# Designing a minibinder for a bacterial HIT domain-containing protein

Target sequence: MNKILYSPWRLKYILSKKKKECIFCIRPSAKNDEKHFILYRSKFSFVILNMFPYNNGHLMVVPFKHVAGLNDLSKEEIDDLFETVQLCEKVITNNYHPDGINIGMNLGKAAGAGIDEHLHVHLVPRWNGDTNFMTATGSTRVIPESFETAYQQLKEQFDSEQVKK

Starting binder sequence: QEKFEGFPDERTRMMFIWEEFQEYALLLILLEEKGEFNKEEVREMAKEIIELFRKKYGLDPYHVKLLENFFEKILNQ

Predicted starting complex, target first:
Amino acid sequence: MNKILYSPWRLKYILSKKKKECIFCIRPSAKNDEKHFILYRSKFSFVILNMFPYNNGHLMVVPFKHVAGLNDLSKEEIDDLFETVQLCEKVITNNYHPDGINIGMNLGKAAGAGIDEHLHVHLVPRWNGDTNFMTATGSTRVIPESFETAYQQLKEQFDSEQVKK
Amino acid sequence: QEKFEGFPDERTRMMFIWEEFQEYALLLILLEEKGEFNKEEVREMAKEIIELFRKKYGLDPYHVKLLENFFEKILNQ
């Protein structure tokens, strides 16, 4: 632990580690769920808050198992995954009151998956007219100052639902 | 032409860039939590990654600052 990395290879080290390790596999070992934006843990899956500054309430449901497709999950794992998706829909609806929710998966790089080796389900709340977030002037929304507040509010709702189980 | 590097629009491109950066940022936080690096070390590693992103994706100073502020926030959380 006390060894200090003085090498000019720090960037090379982290790039190599990122390529060798799946961040969805190693995040559940975190000691502090809040620091890793983990909102909920079911038997076979976990829920994380995506920190994209142009869309509040973007959740991801991620199986603990490192698989690229639905056919690699058992019936029990699929049931748990989509029960967790149902819970996320409820939490999003109660906290954000969106006009709709896009729920889906991007299987494979051609479908737009950023991480194509580890399956994850996106839930993205939508509001009528929200497609105009970016303009030709590059008018970029500031990262919401309320991210910590959003995490805490969502966490409270997930915790409340977990007690009811 | 690779105006958006194969993405349909700039919003989608920025989503991908942010998701990729989040992965590095959270990995750095995990390494700090495990004691492999201290806070100062991971802060410097994040600066190196942000510079790589600036060059690779052509990020302007505003977006570089957003990435810096984001990492600092989660590091000190």
């Amino acid at each position: 632990m006390n060894k200090i990395l003085y090498s000019p290879w720090r960037l090379k080290y982290i790039l190599s580690k990122k390529k060798k390790e799946c961040i969805f596999c190693i995040r559940p070992s975190a000691k502090n769920d809040e620091k890793h934006f983990i909102l909920y843990r079911s038997k076979f899956s976990f829920v994380i808050l995506n920190m994209f500054p142009y869309n509040n309430g973007h959740l991801m449901v991620v199986p603990f198992k490192h698989v690229a497709g639905l056919n690699d999950l058992s019936k029990e794992e699929i049931d748990d995954l989509f029960e967790t998706v149902q819970l996320c829909e409820k939490v999003i609806t109660n906290n954000y009151h969106p006009d709709g929710i896009n729920i889906g998966m991007n299987l494979g790089k051609a479908a737009g998956a950023g991480i194509d080796e580890h399956l994850h389900v996106h839930l993205v709340p939508r509001w009528n007219g929200d497609t105009n977030f970016m303009t030709a002037t590059g008018s970029t929304r500031v990262i919401p100052e309320s991210f910590e507040t959003a995490y805490q509010q969502l966490k409270e709702q997930f915790d409340s639902e977990q007690v009811k189980k | 032409q690779e105006k958006f590097e194969g993405f349909p629009d700039e919003r989608t491109r920025m989503m991908f860039i942010w998701e990729e950066f989040q992965e590095y940022a959270l990995l750095l936080i995990l390494l700090e939590e495990k004691g492999e690096f201290n806070k100062e070390e991971v802060r410097e590693m994040a600066k190196e990654i942000i510079e790589l992103f600036r060059k690779k994706y052509g990020l302007d100073p505003y977006h570089v600052k957003l990435l810096e502020n984001f990492f600092e926030k989660i590091l000190n959380q």

All structures and binding outcomes here are computed predictions, and none has been measured.

## Isoleucine in place of Phe16

Phe16, in the binder's first helix, only grazes the target's Gly114. Is isoleucine predicted to improve the fit?

No, predicted binding is about the same, and the starting design remains the running best. Ile16 makes no lasting contact with the target, so the ring probably contributes little.

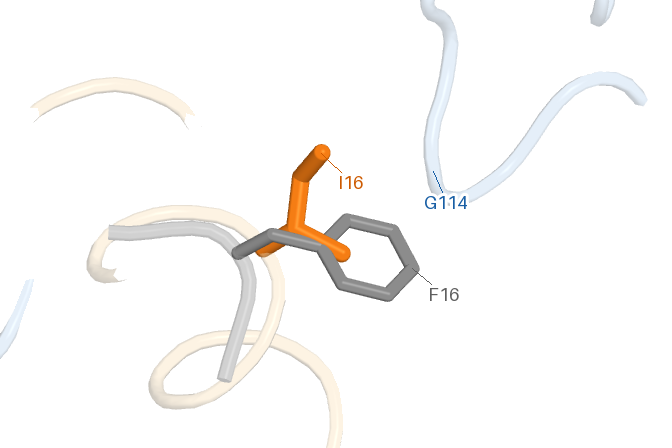
Isoleucine in place of Phe16 near target Gly114, with the old side chain gray, the new one orange and the target blue. Only one of the repeated predictions is pictured each time, with dashes for its possible hydrogen bonds; the text follows the consensus of the predictions, so the two can differ.

## Phenylalanine in place of Leu30

Leu30, also in the first helix, rests against the target's Ile26 and His36. Is phenylalanine bad news for predicted binding?

No, it is good news, and this variant becomes the running best. Phe30 keeps the target's Ile26 and trades His36 for Ala30, while binder Arg11 gains a salt bridge to target Asp130. The broad ring may cover this nonpolar patch better than leucine does.

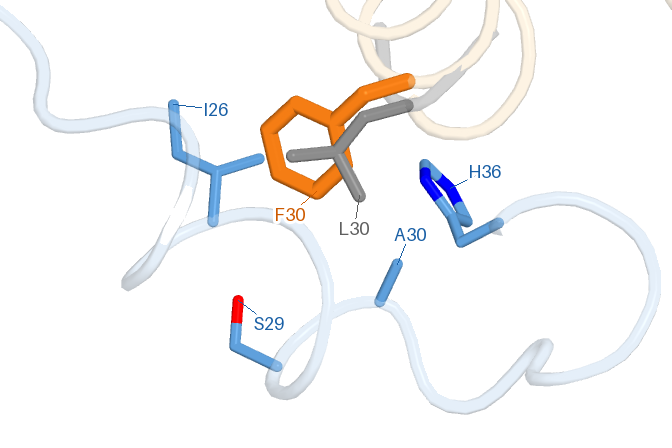
Phenylalanine in place of Leu30, with target Ile26, Ser29, Ala30 and His36.

## Lysine in place of Glu36

Glu36, in the loop after the binder's first helix, hydrogen-bonds to the target's Tyr13. Is lysine a predicted gain, a loss or neutral?

A loss, so Glu36 stays. Lys36 lies against Tyr13 without the hydrogen bond, and binder Arg11 loses its salt bridge. A positive charge may also be unwelcome near the target's Lys17.

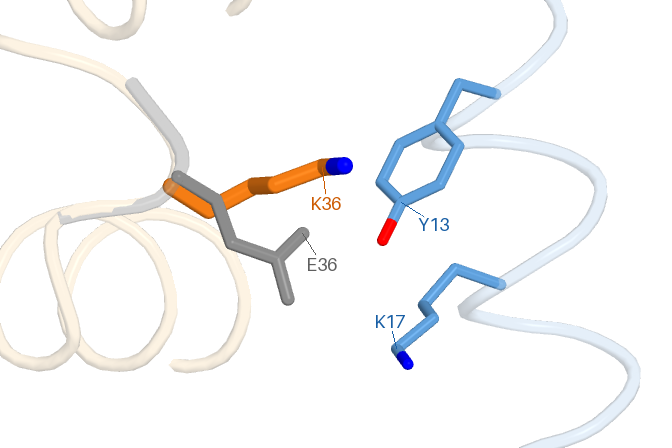
Lysine in place of Glu36, with target Tyr13 and Lys17.

## Asparagine in place of Glu33

Glu33, late in the first helix, hydrogen-bonds to the target's Asn32 and His36. Is asparagine expected to let the binder engage more strongly?

No, less strongly, and the mutation is dropped. Asn33 loses both bonds and merely brushes the target's Lys35. Shorter and uncharged, it probably cannot reach the partners that glutamate does.

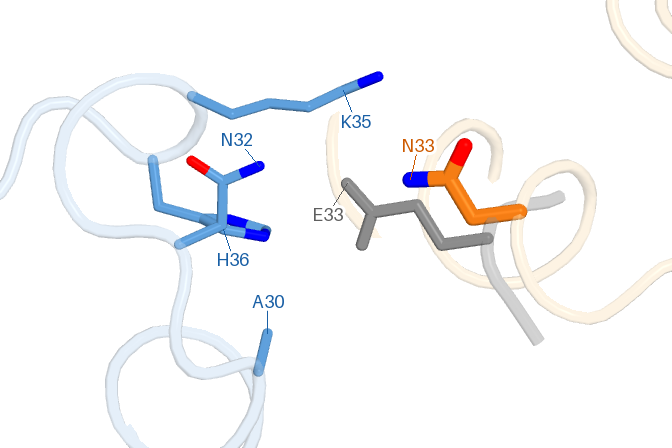
Asparagine in place of Glu33, with target Ala30, Asn32, Lys35 and His36.

## Asparagine in place of Leu26

Leu26, in the first helix, lies against the target's Arg27 and Phe37. Does asparagine help, hurt or make no difference in the prediction?

It hurts, and Leu26 stays. Asn26 touches the target's Ile23 and Arg27 but loses Phe37. A small polar amide is probably a poor match for these largely nonpolar surroundings.

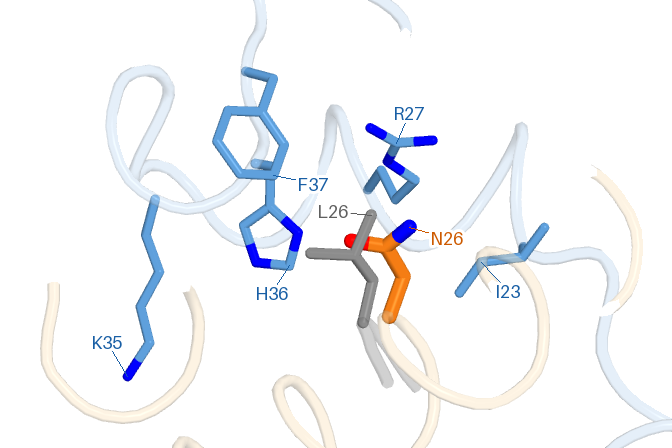
Asparagine in place of Leu26, with target Ile23, Arg27, Lys35, His36 and Phe37.

## Tyrosine in place of Ile74

Ile74, in the binder's third helix, nestles against the target's Phe37 and Phe147. What is tyrosine likely to do to binding?

It is predicted to weaken it, so the running best stands. Tyr74 keeps both contacts, adds the target's Met51 and Glu148, and hydrogen-bonds to the Glu148 backbone. These gains do not explain the result, though binder Lys73 does lose touch with target Phe147.

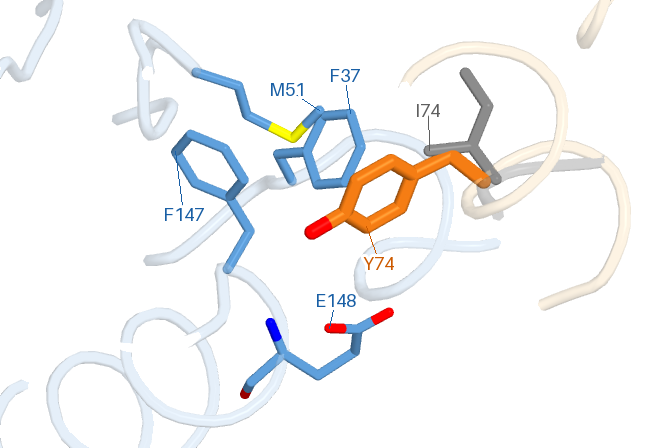
Tyrosine in place of Ile74, with target Phe37, Met51, Phe147 and Glu148.

## Phenylalanine in place of Leu26

The binder's Leu26 still rests on the target's Arg27 and Phe37. Does phenylalanine make the modelled interface more complementary?

Yes, predicted binding improves, and this variant is the new running best. Phe26 keeps both partners and reaches the target's Ile23, His36 and Met51. Together with the asparagine result, this suggests a roomy site that rewards nonpolar bulk.

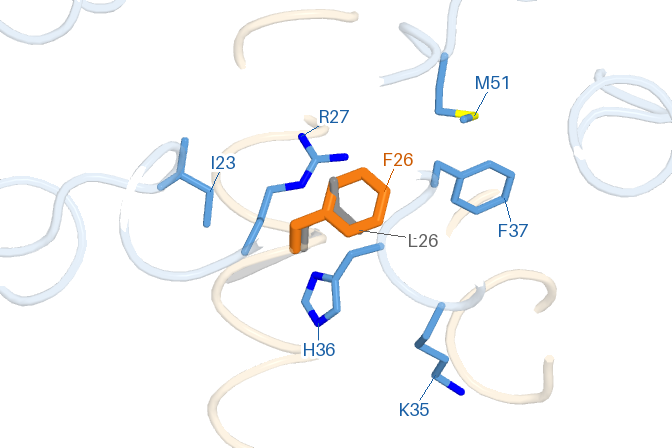
Phenylalanine in place of Leu26, with target Ile23, Arg27, Lys35, His36, Phe37 and Met51.

## Tyrosine in place of Arg11

Arg11, early in the first helix, now hydrogen-bonds to the target's Asn55, touches Phe133 and sits near the positive Arg126. Is tyrosine expected to be bad news for binding?

No, it is neither good nor bad, and is not kept. Tyr11 retains the Asn55 bond and settles against the target's Phe52, Asp130 and Thr131. New packing and relief from charge repulsion may simply balance the lost Phe133 contact.

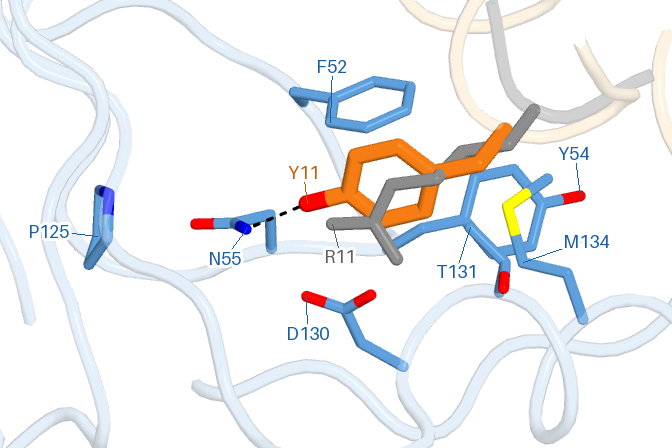
Tyrosine in place of Arg11, with target Phe52, Tyr54, Asn55, Pro125, Asp130, Thr131 and Met134.

## Leucine in place of Trp18, histidine in place of Glu19, aspartate in place of Leu27

All three sit in the binder's first helix. Trp18 covers the target's Phe52 and Pro53, Glu19 hydrogen-bonds to its Asn50, and Leu27 meets its Ile14, Lys17 and Lys18. Is this variant a predicted gain, a loss or neutral?

A large loss, and all three mutations are discarded. The binder can no longer be placed reliably on the target, so the new contacts are unknown. Shrinking the tryptophan or putting charge beside target Ile14 could each be costly, but no mutation can be singled out.

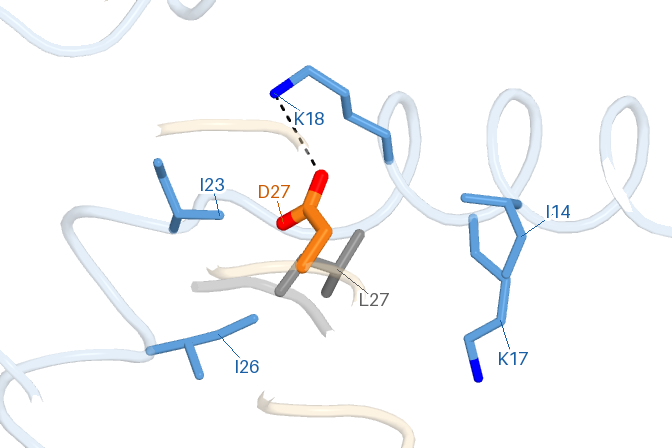
Aspartate in place of Leu27, with target Ile14, Lys17, Lys18, Ile23 and Ile26.

## Methionine in place of Tyr24

Tyr24, in the first helix, leans on the target's Leu15 and Lys18. Will methionine let the modelled binder hold on more strongly?

No, less strongly, so Tyr24 stays. Met24 keeps the target's Lys18 but exchanges Leu15 for Ile14, and binder Ile74 and Leu75 lose their backbone hydrogen bonds to target Lys35. A rigid ring may seat the binder better than a flexible chain.

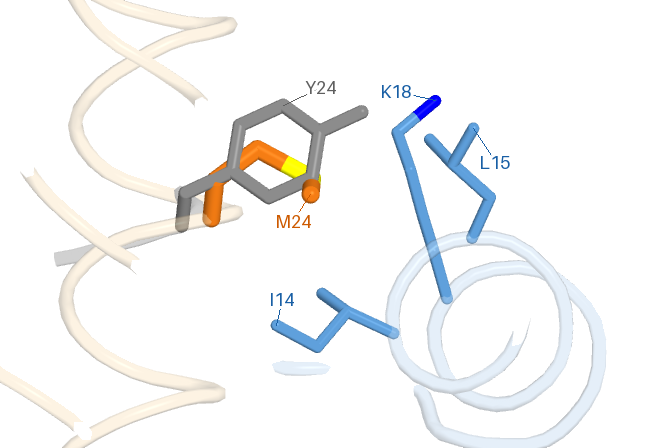
Methionine in place of Tyr24, with target Ile14, Leu15 and Lys18.

## Asparagine in place of Glu23

Glu23, in the first helix, forms a salt bridge with the target's Lys18 and touches Ile115. Is asparagine predicted to help, hurt or be neutral?

It is about neutral, and the running best stands. Asn23 gives up both partners and touches the target's Ile23. The salt bridge seems dispensable, perhaps because water competes for the charged groups.

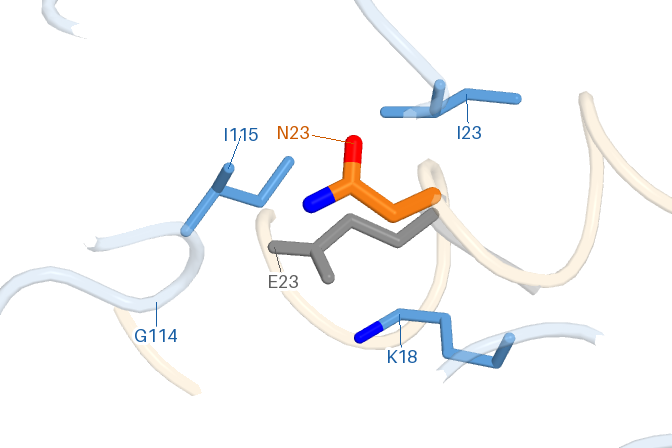
Asparagine in place of Glu23, with target Lys18, Ile23, Gly114 and Ile115.

## Arginine in place of Glu33

The binder's Glu33 hydrogen-bonds to the target's Asn32 and His36 and also rests against that histidine. What is arginine likely to do to binding?

It is predicted to diminish it greatly, so Glu33 stays. Arg33 loses those interactions and brings a positive charge close to the target's Lys35. Asparagine also loses the bonds, and the added repulsion may explain the steeper drop here.

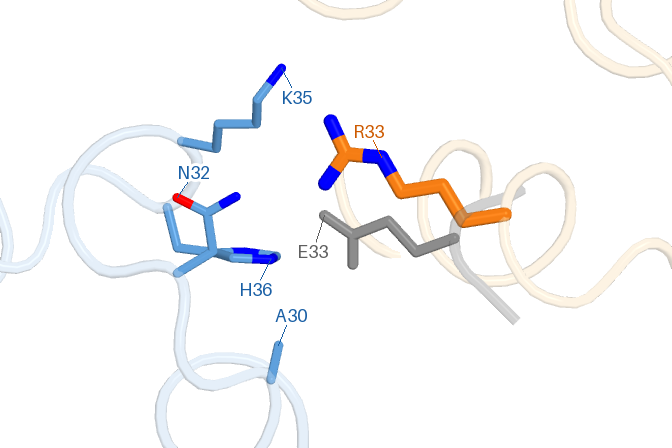
Arginine in place of Glu33, with target Ala30, Asn32, Lys35 and His36.

## Tyrosine in place of Arg11, histidine in place of Leu52, aspartate in place of Leu66

Binder Arg11 contacts the target's Asn55 and Phe133, near Arg126. Leu52, in the second helix, skims the target's Leu11 and Leu15, while Leu66, in the third, skims its Tyr54 and Val142. Do these mutations improve the predicted fit?

Yes, modelled binding improves, and all three enter the running best. Tyr11 again bonds to the target's Asn55 and meets Phe52, Asp130 and Thr131. His52 settles onto target Leu11, and Asp66 has no stable partner on the target. Since Tyr11 alone is neutral, the gain probably involves the other mutations, but their shares cannot be separated.

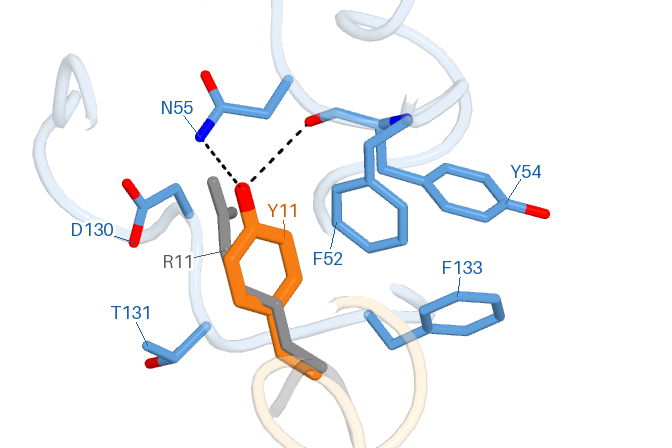
Tyrosine in place of Arg11, with target Phe52, Tyr54, Asn55, Asp130, Thr131 and Phe133.

## Tyrosine in place of Lys73

Lys73, in the third helix, has only glancing contact with the target's Glu145 and Glu148. Does the prediction make tyrosine bad news for binding?

Yes, it does, and Lys73 stays. Tyr73 lies against the target's Phe37, Phe147 and Glu148, but binder Phe30 loses target Ala30, and binder Glu48 loses a salt bridge to target Arg10. The local gain may be paid for elsewhere, and any attraction between the lysine and the glutamates is gone.

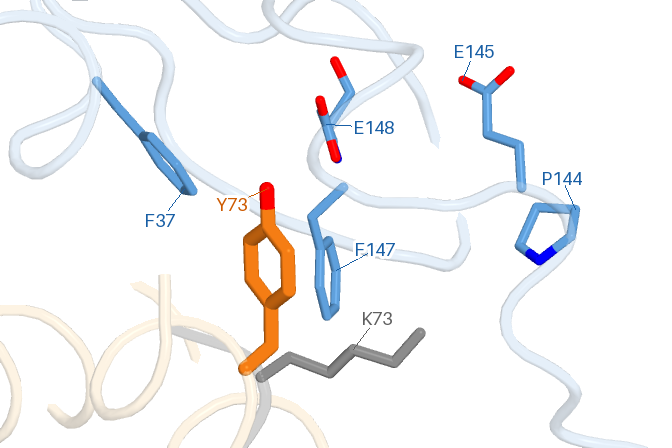
Tyrosine in place of Lys73, with target Phe37, Pro144, Glu145, Phe147 and Glu148.

## Threonine in place of Asp60, lysine in place of Asn69, tyrosine in place of Lys73

The binder's Asp60, in a loop, and Asn69, in the third helix, make no lasting target contact, while Lys73 grazes target Glu145 and Glu148. Is this combination a predicted gain, a loss or neutral?

Roughly neutral, so it is not adopted. Thr60 stays clear of the target, and Lys69 just brushes its Phe147. Tyr73 packs as it does alone and adds a hydrogen bond to the target's Glu148 backbone. The accompanying mutations seem to offset its cost, possibly by restoring positive charge near this acidic patch.

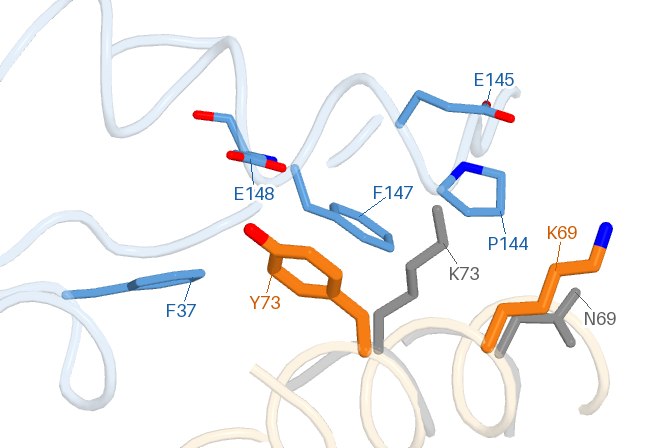
Tyrosine in place of Lys73 and lysine in place of Asn69, with target Phe37, Pro144, Glu145, Phe147 and Glu148.

## Aspartate in place of Glu23, leucine in place of Ile29, aspartate in place of Leu31

In the binder's first helix, Glu23 pairs with the target's Lys18 and touches its Ile23 and Ile115. Ile29 rests on target Lys35, and Leu31 grazes target Lys17. Is this variant expected to engage more strongly?

No, far less strongly, and it is set aside. Asp23 and Leu29 keep the old contacts, while Asp31 gains a hydrogen bond to target Tyr13 and a salt bridge to Lys17. Binder Tyr11 loses target Asp130 and Thr131, and binder Leu27 loses target Lys17. These contacts hardly explain so large a drop. Aspartate is a poor helix former, so the two together may unsettle the helix.

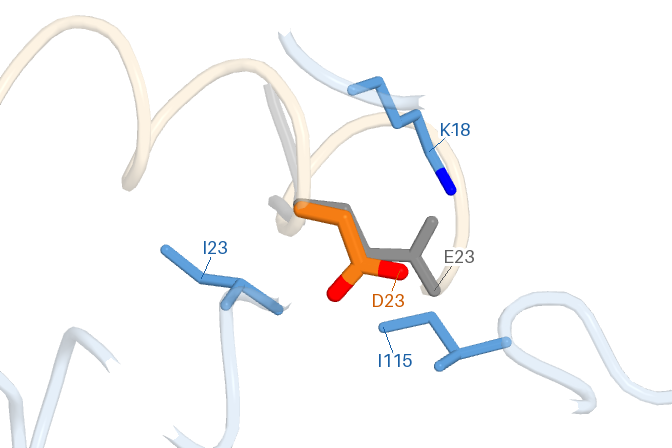
Aspartate in place of Glu23, with target Lys18, Ile23 and Ile115.

## What the target wants from a binder

The best design carries Tyr11, Phe26, Phe30, His52 and Asp66, and is predicted to bind far better than the starting design.

Final sequence: QEKFEGFPDEYTRMMFIWEEFQEYAFLLIFLEEKGEFNKEEVREMAKEIIEHFRKKYGLDPYHVKDLENFFEKILNQ

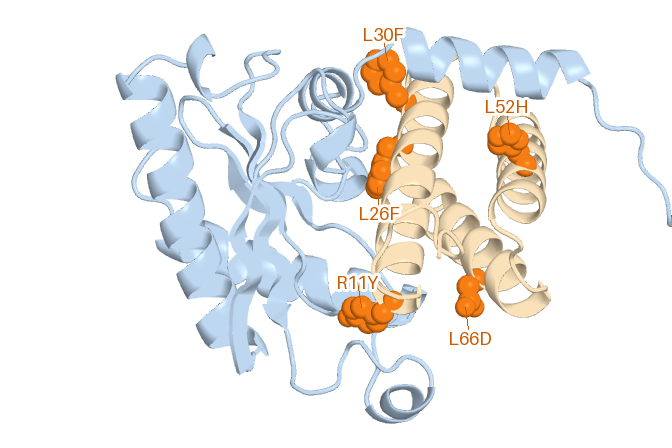
The final complex, with the target pale blue, the binder pale orange and the side chains that differ from the start as orange spheres.

The binder's first helix carries most of the modelled interface. The predictions favor aromatic rings at binder position 26, against target Ile23, Arg27, His36 and Phe37, and at position 30, against target Ile26 and Ala30. They also favor keeping tyrosine at 24 and glutamate at 33, which hydrogen-bonds to target His36.

Binder Trp18, over target Phe52 and Pro53, and Leu27, beside target Lys17 and Lys18, look worth keeping, though neither is tested alone. Binder Gln22 hydrogen-bonds to target Asn50 and the Met51 backbone, while the second helix meets target Arg10, Leu11 and Ile14. Binder positions 11, 16 and 23 tolerate the single mutations tried, and the predicted benefit of Tyr11, His52 and Asp66 is shown only as a set.

The predictions disfavor positive charge at binder positions 33 and 36, near the target's lysines, a small polar side chain at 26, and tyrosine alone at 73 or 74. Extra contacts at one position do not guarantee better predicted binding.